Interviewer: What is the target?

Designer: A STAS domain-containing protein from Bacteroidota, possibly just one domain of it.

Interviewer: Here is its sequence: MLEIEEFTKQDKLSLLFSGDLSVANTSEHQQQLLKAASKISHVHVKVANVENMDLSFLQLLFAWAQSMKRSGKNLTFDFLLGQEFERIFDESGFRQVFS

The binder is a nanobody, numbered sequentially along its chain, and starts as: QVQLQESGGGLVQAGGSLRLSCAASGRTSSIIAMGWFRQAPGKEREFVAAVKLSDGRTYNADSVKGRFTISRDNAKNTVSLQMNSLKPEDTAVYYCAASEVFTDDEELYDYWGQGTQVTVSS

Here is the predicted structure of the unmutated complex.
């Protein structure tokens, strides 16, 4: 699930990813990310309460994050993963990329 | 298709209170937030307050902070705006709106009510 919050007065975009973050939902998450407002300069991404996660999600998030950085956005990431998914995140090398 | 119906507007003395209500009907499953905007004569419409329907978190414009409280009743598909310590400058048409985003940006609100007049006399 992706929940989007945007507050123009604070110049802040907040994204919360939760639940099933796998290839089964990648197309839906991509569509939602395309709708995110582009006029905001500060973007915070949180990943929490994860029920499932695979490399397709991490690849999508990385590709989207790179696009936002090229557009001059300031991104911050907060990954609150359980033990099982922390191992996948660390072993894939993506933790370094999002820090 | 989402339909929004406001109620509770009227005339009130400065320092008084009013409670606005907004009922949502139709295909409401995609709605993440509901909010209130207002437009005074000759002014641009401005954000007042919003509530996230899933968890009840709220966000208020600075001009109404401490005086107005937005709340939800998911069982009735309604949102209310309690307006206290009303001032003449609060006089406006108040619009209920619904969005798939928890936001203060009127451009992201896809569904709008017809509005209810609030008049605050000095």
């Amino acid at each position: 699930m992706l929940e989007i919050e945007e507050f123009t007065k604070q110049d802040k975009l907040s994204l919360l990813f939760s639940g099933d973050l796998s290839v089964a939902n990648t197309s839906e998450h991509q569509q939602q990310l395309l709708k995110a407002a582009s006029k905001i300069s500060h973007v915070h991404v949180k990943v929490a309460n994860v029920e499932n996660m695979d490399l397709s999600f991490l690849q999508l998030l990385f590709a989207w994050a790179q696009s936002m950085k090229r557009s001059g956005k300031n991104l911050t990431f907060d990954f609150l993963l359980g033990q099982e998914f922390e191992r996948i995140f660390d072993e894939s090398g993506f933790r370094q990329v999002f820090s | 298709q989402v339909q929004l119906q406001e109620s509770g507007g009227g005339l009130v003395q400065a320092g008084g209170s009013l409670r606005l209500s907004c009922a949502a009907s139709g295909r409401t499953s995609s709605i993440i937030a509901m909010g209130w905007f207002r437009q005074a004569p000759g002014k641009e419409r401005e954000f007042v307050a919003a509530v996230k329907l899933s968890d009840g978190r709220t966000y208020n414009a600075d001009s109404v902070k401490g005086r107005f409280t937005i709340s939800r009743d998911n069982a009735k598909n309604t949102v209310s705006l309690q307006m206290n310590s009303l001032k003449p400058e609060d006089t406006a048409v108040y619009y209920c709106a619904a969005s798939e985003v928890f936001t203060d940006d009127e451009e992201l609100y896809d569904y709008w009510g017809q509005g209810t007049q609030v008049t605050v006399s000095s």

Where is the site?

Designer: Along the target's acidic strand from Leu2 to Glu6, through Phe7 to the helical Thr8 to Gln10, and at a helix end and loop around Lys35 to Ser38. Every structure and binding outcome here is computed, not measured. Each trial changes the nanobody and is compared with the reference, the best design so far.

Interviewer: What happens with arginine in place of Lys52, in CDR2?

Designer: The modelled interface deteriorates. Lysine forms salt bridges with target Glu3 and Glu5, while the arginine variant has no reliable pose. The charge is the same, so the bulkier tip may be the difficulty.

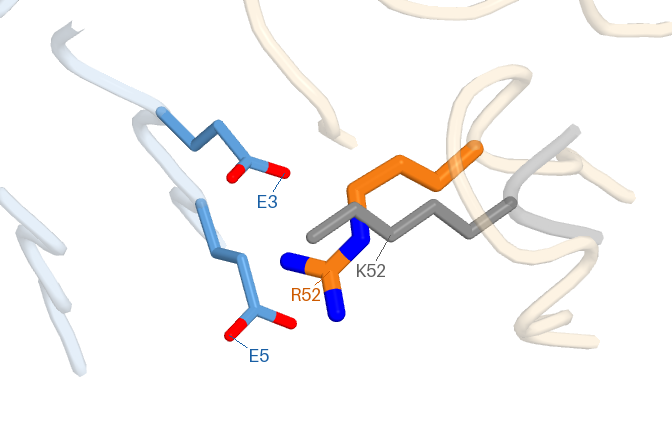
Arginine in place of Lys52 near target Glu3 and Glu5, with the old side chain gray, the new one orange and target residues blue. Dashes in these pictures mark polar contacts in a single prediction; the description keeps to bonds found in a majority of the models.

Interviewer: And tryptophan in place of Tyr59, also in CDR2?

Designer: The modelled interaction gets weaker. Tyrosine rests against target Phe7 and Gln10; with tryptophan, the placement becomes uncertain. Being aromatic is apparently not enough.

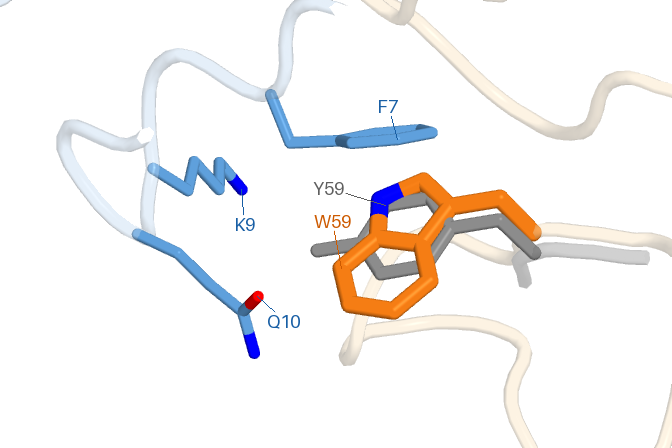
Tryptophan in place of Tyr59, with target Phe7, Lys9 and Gln10.

Interviewer: In CDR3, what about leucine in place of Phe102?

Designer: The modelled interface deteriorates sharply. Phe102 pairs its backbone with target Ile4 and Glu6, like a neighbouring strand, and packs against Glu5 and Phe7. Leucine could make the same backbone bonds but gives no dependable pose, suggesting that the ring holds them in position.

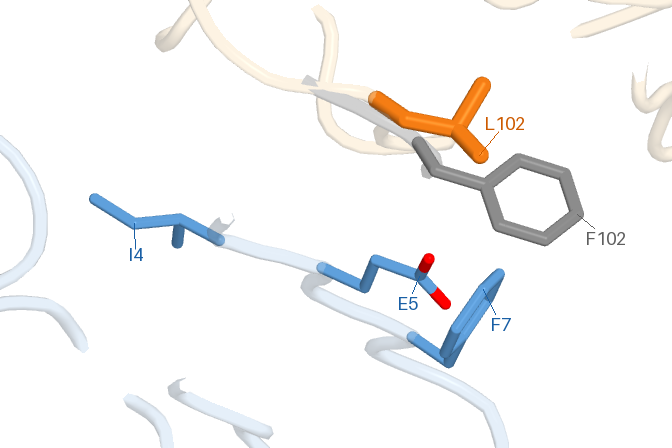
Leucine in place of Phe102, with target Ile4, Glu5 and Phe7.

Interviewer: Aspartate in place of Phe102?

Designer: A much weaker modelled interaction, again without a settled pose. The ring is gone, and a negative charge would probably be unwelcome beside target Glu5.

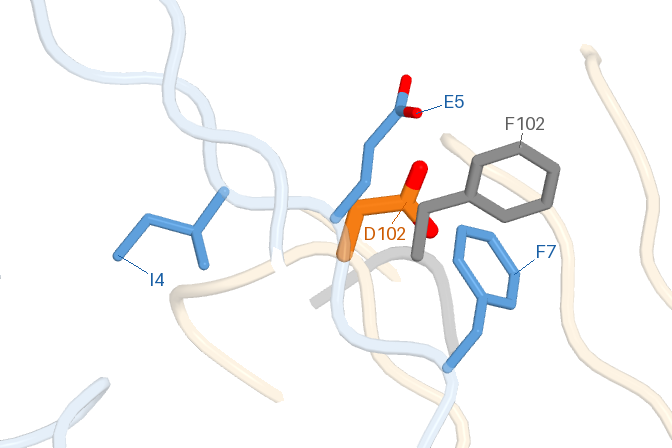
Aspartate in place of Phe102, with target Ile4, Glu5 and Phe7.

Interviewer: How about leucine in place of Tyr59?

Designer: The modelled interface deteriorates badly, and the nanobody cannot be placed with confidence. Leucine is hydrophobic, but may lack the reach and flat face that tyrosine offers target Phe7.

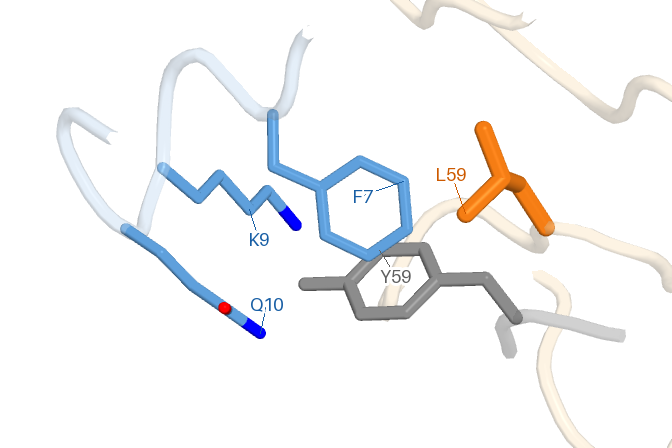
Leucine in place of Tyr59, with target Phe7, Lys9 and Gln10.

Interviewer: And tyrosine in place of Arg57, in CDR2?

Designer: That weakens the modelled interaction. Arginine forms a salt bridge with target Glu5, which neutral tyrosine cannot do, and the variant's pose is doubtful. The charge pair probably helps anchor this loop.

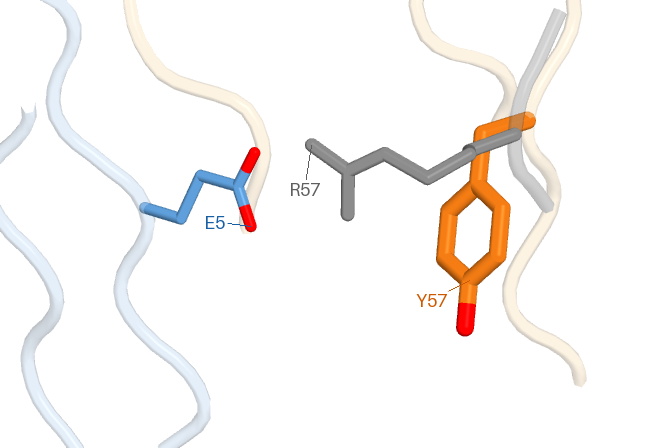
Tyrosine in place of Arg57, with target Glu5.

Interviewer: What does arginine in place of Asp105 do in CDR3?

Designer: The modelled interface improves, and this becomes the reference. Aspartate pairs with target Lys39 but sits close to the like-charged Glu6. Arginine gives up Lys39, still touches Thr8, and packs and forms a salt bridge with Glu6, plausibly turning repulsion into attraction.

Elsewhere, nanobody Ser54 gains a hydrogen bond to target Glu3, and framework Asp62 a salt bridge with target Lys9. The nanobody loses the Lys52 bridge to Glu5, Thr103's packing on Glu6 and Asp104's bond to the Lys9 backbone.

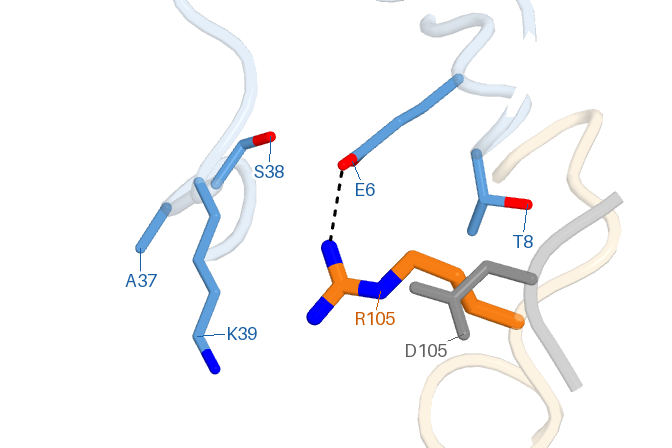
Arginine in place of Asp105, with target Glu6, Thr8 and Lys39.

Interviewer: With Arg105 carried forward, what about leucine in place of Lys52?

Designer: The modelled interaction gets stronger, so the reference now has Leu52 too. Lysine's remaining salt bridge, with target Glu3, gives way to a glancing contact, while Ile32 in the nanobody's CDR1 comes to pack against Glu3. These contacts don't fully explain the gain. Given the arginine result, a compact side chain may suit this spot.

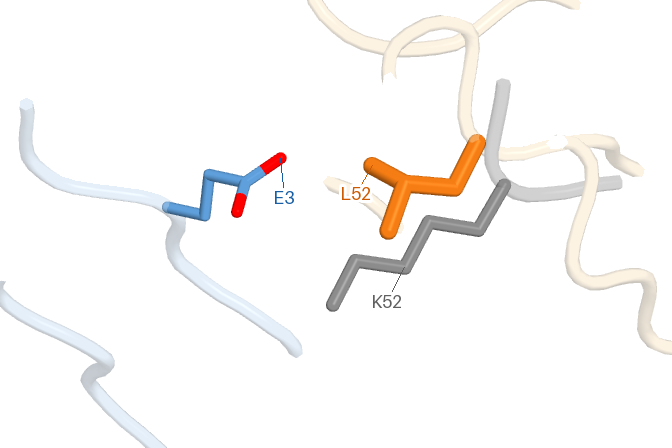
Leucine in place of Lys52, with target Glu3.

Interviewer: Arginine in place of Tyr59?

Designer: The modelled interaction becomes far weaker. Arginine trades packing on target Phe7 for a salt bridge with Glu5 and a bond to the Glu6 backbone. Nanobody Phe102 and Asp104 also lose Phe7, Thr103 switches from Glu6's backbone to its side chain, and Asp104 ends up near Glu6's negative charge. The new bonds apparently cannot make up for the disrupted cluster around Phe7.

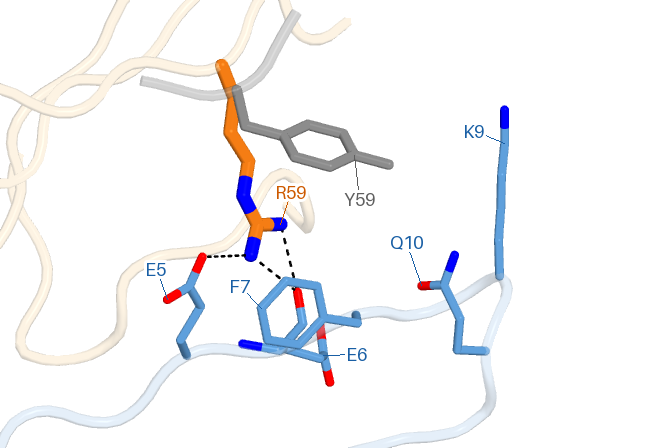
Arginine in place of Tyr59, with target Glu5, Glu6 and Phe7.

Interviewer: What about aspartate in place of Arg105, the original residue?

Designer: The modelled interface deteriorates greatly. The salt bridge with target Glu6 becomes a meeting of like charges again, and the Lys39 bridge does not return. Contact with Thr8 persists and nanobody Thr103 regains its packing on Glu6, so charge looks like the deciding factor.

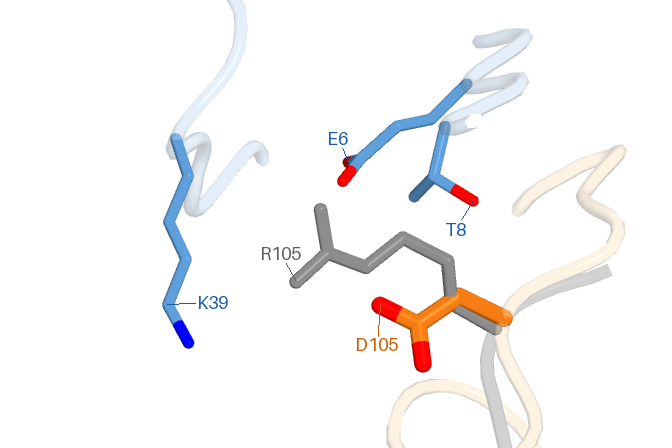
Aspartate in place of Arg105, with target Glu6, Thr8 and Lys39.

Interviewer: Next door, proline in place of Asp104?

Designer: The modelled interaction weakens severely. Aspartate packs against target Phe7 and Thr8 and hydrogen-bonds to Thr8's backbone and side chain. Proline yields no trustworthy pose, perhaps because it cannot make those side-chain bonds and also constrains the loop.

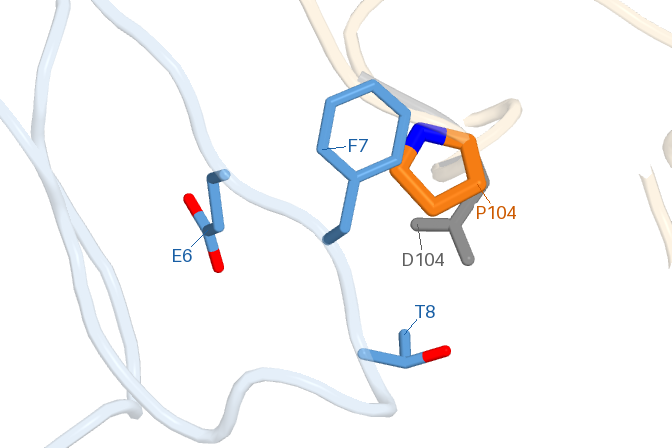
Proline in place of Asp104, overlaid on the earlier design's pose, with target Glu6, Phe7 and Thr8.

Interviewer: And valine in place of Thr103, in the same loop?

Designer: A large deterioration of the modelled interface. Threonine hydrogen-bonds to the backbone of target Glu6, whereas the valine variant has no clear placement. Valine has nearly the same shape, which points to the missing hydroxyl.

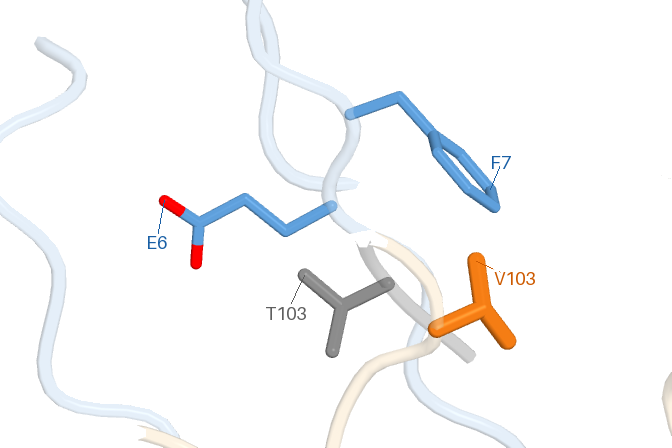
Valine in place of Thr103, overlaid on the earlier design's pose, with target Glu6 and Phe7.

Interviewer: Histidine in place of Thr103?

Designer: The modelled interaction gets much weaker, and the pose is unresolved. Histidine can hydrogen-bond, but its ring probably cannot meet the target's Glu6 backbone as the short hydroxyl does.

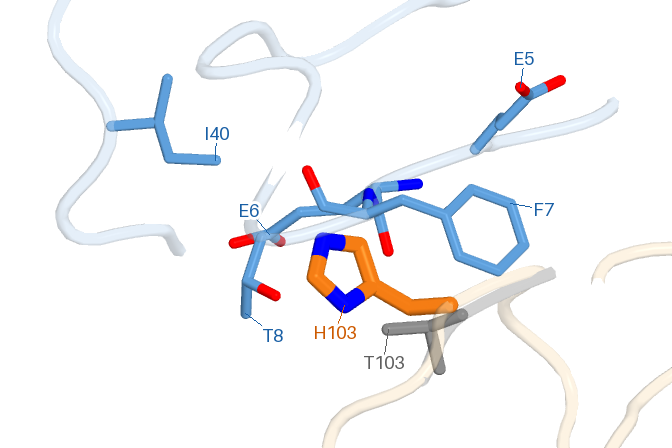
Histidine in place of Thr103, overlaid on the earlier design's pose, with target Glu5 to Thr8 and Ile40.

Interviewer: What about glutamine in place of Glu100, in CDR3?

Designer: The modelled interface is essentially unchanged, and the reference keeps Glu100. Glutamate packs against target Lys35 and forms a salt bridge with it; glutamine only brushes it. That pair seems to contribute little.

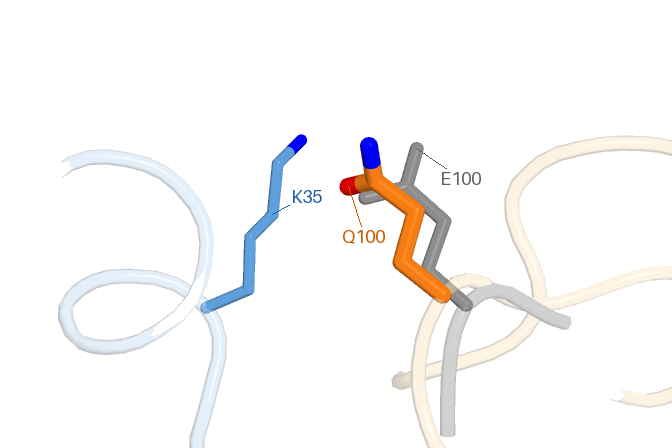
Glutamine in place of Glu100, with target Lys35.

Interviewer: In CDR2, methionine in place of Ser54?

Designer: The modelled interface deteriorates markedly. Serine's hydrogen bond to target Glu3 is exchanged for packing on Met1. A greasy contact at the chain's end, which is often mobile, may be a poor substitute.

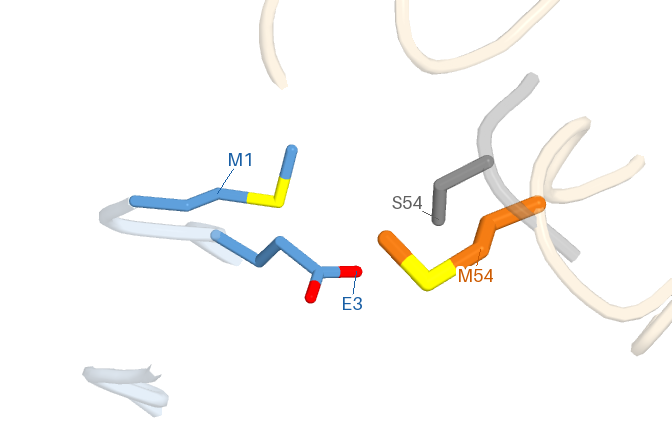
Methionine in place of Ser54, with target Met1 and Glu3.

Interviewer: And arginine in place of Leu108, in CDR3?

Designer: This strengthens the modelled interaction and joins Leu52 and Arg105 in the reference. Leucine only grazes target Glu6. Arginine forms a salt bridge with it and hydrogen-bonds to the backbone of Lys35, Ala36 and Ala37. Carbonyls exposed at a helix end suit a positive group, so arginine plausibly ties the two parts of the site together. Nanobody Thr103 also packs on Glu6 again, while Arg105 loses touch with Thr8.

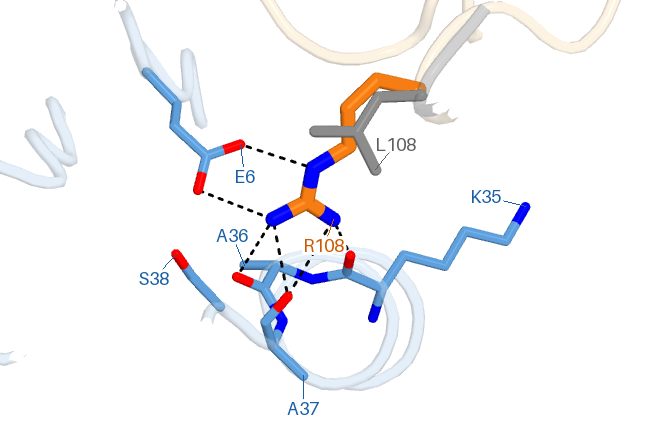
Arginine in place of Leu108, with target Glu6 and Lys35 to Ser38.

Interviewer: How does lysine in place of Ser54 fare?

Designer: The modelled interaction gets weaker. The hydrogen bond to target Glu3 becomes a salt bridge, but nanobody Leu52 loses its contact with Glu3. Together with methionine, this suggests that long side chains fit poorly here, even with a complementary charge.

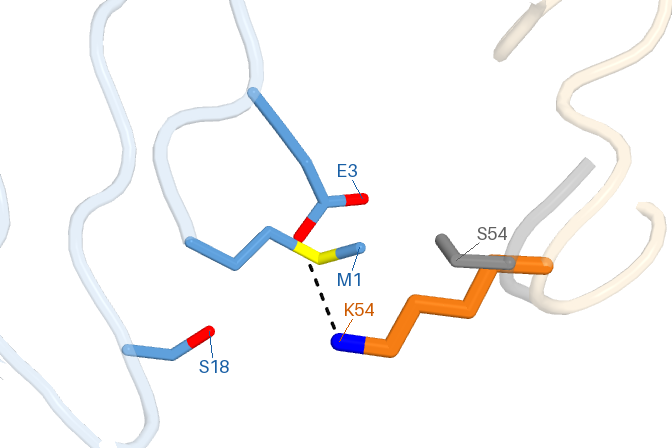
Lysine in place of Ser54, with target Met1, Glu3 and Ser18.

Interviewer: Phenylalanine in place of Thr103?

Designer: The modelled interface deteriorates steeply. Threonine now both packs on target Glu6 and bonds to its backbone. Phenylalanine, bulky and without a hydroxyl, produces no convincing pose.

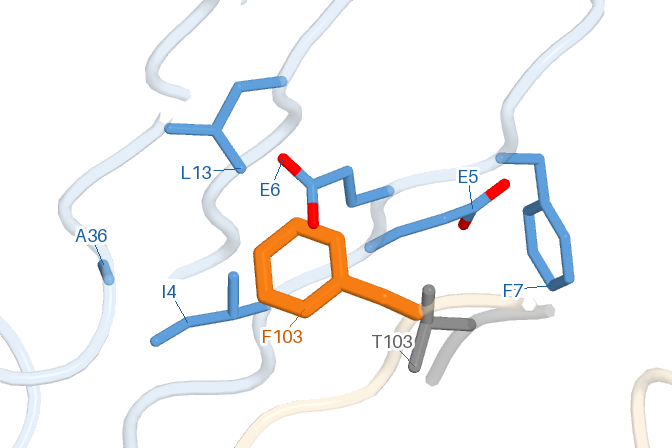
Phenylalanine in place of Thr103, overlaid on the earlier design's pose, with target Ile4 to Phe7, Leu13 and Ala36.

Interviewer: And lysine in place of Thr103?

Designer: Far weaker is how the modelled interaction comes out, with the placement uncertain. Although target Glu6 is negative, a long positive side chain apparently cannot stand in for threonine's close bond to its backbone.

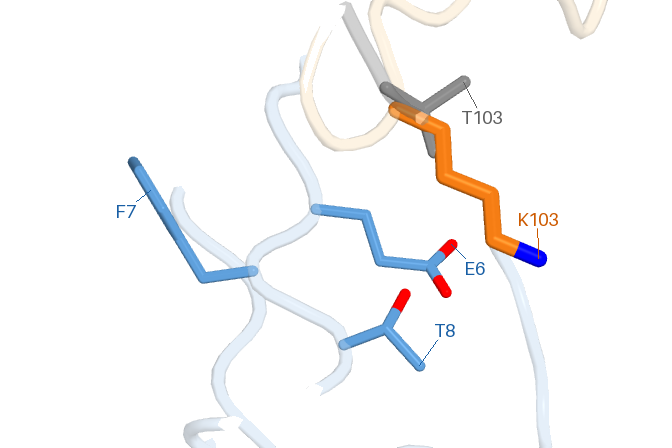
Lysine in place of Thr103, with target Glu6, Phe7 and Thr8.

Interviewer: Which design comes out best overall?

Designer: The one carrying Leu52, Arg105 and Arg108. Its modelled interface is greatly improved over the start, though predicted with only moderate confidence.

Its sequence is: QVQLQESGGGLVQAGGSLRLSCAASGRTSSIIAMGWFRQAPGKEREFVAAVLLSDGRTYNADSVKGRFTISRDNAKNTVSLQMNSLKPEDTAVYYCAASEVFTDREERYDYWGQGTQVTVSS

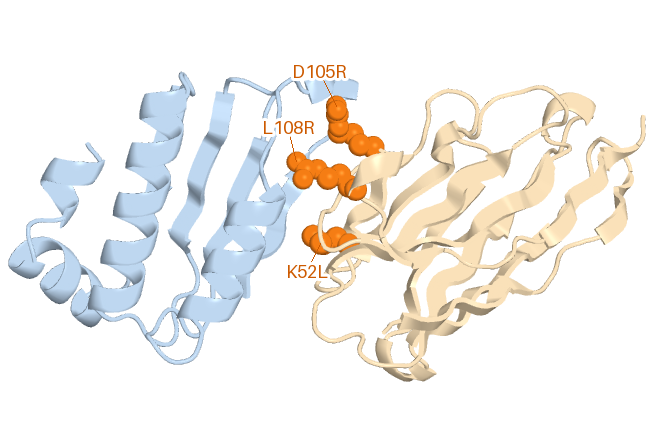
The final complex, with the target pale blue, the nanobody pale orange and side chains that differ from the start as orange spheres.

Interviewer: So what does this target want from a binder?

Designer: The predictions favor a CDR3 lying along the target's strand. In the nanobody, that means a phenylalanine ring at 102, a small hydroxyl at 103 for the Glu6 backbone, and aspartate at 104 for Thr8. Tyr59 completes the packing around target Phe7.

They also favor positive charge in particular places: nanobody Arg57 facing target Glu5, and Arg105 and Arg108 facing Glu6, with Arg108 reaching the helix end too. Near target Glu3, they prefer compact residues, leucine at 52 and serine at 54. The charge at nanobody position 100 seems dispensable.

They argue against negative charge beside target Glu6, proline at nanobody position 104, long side chains at 54, and any new salt bridge that costs the packing around target Phe7.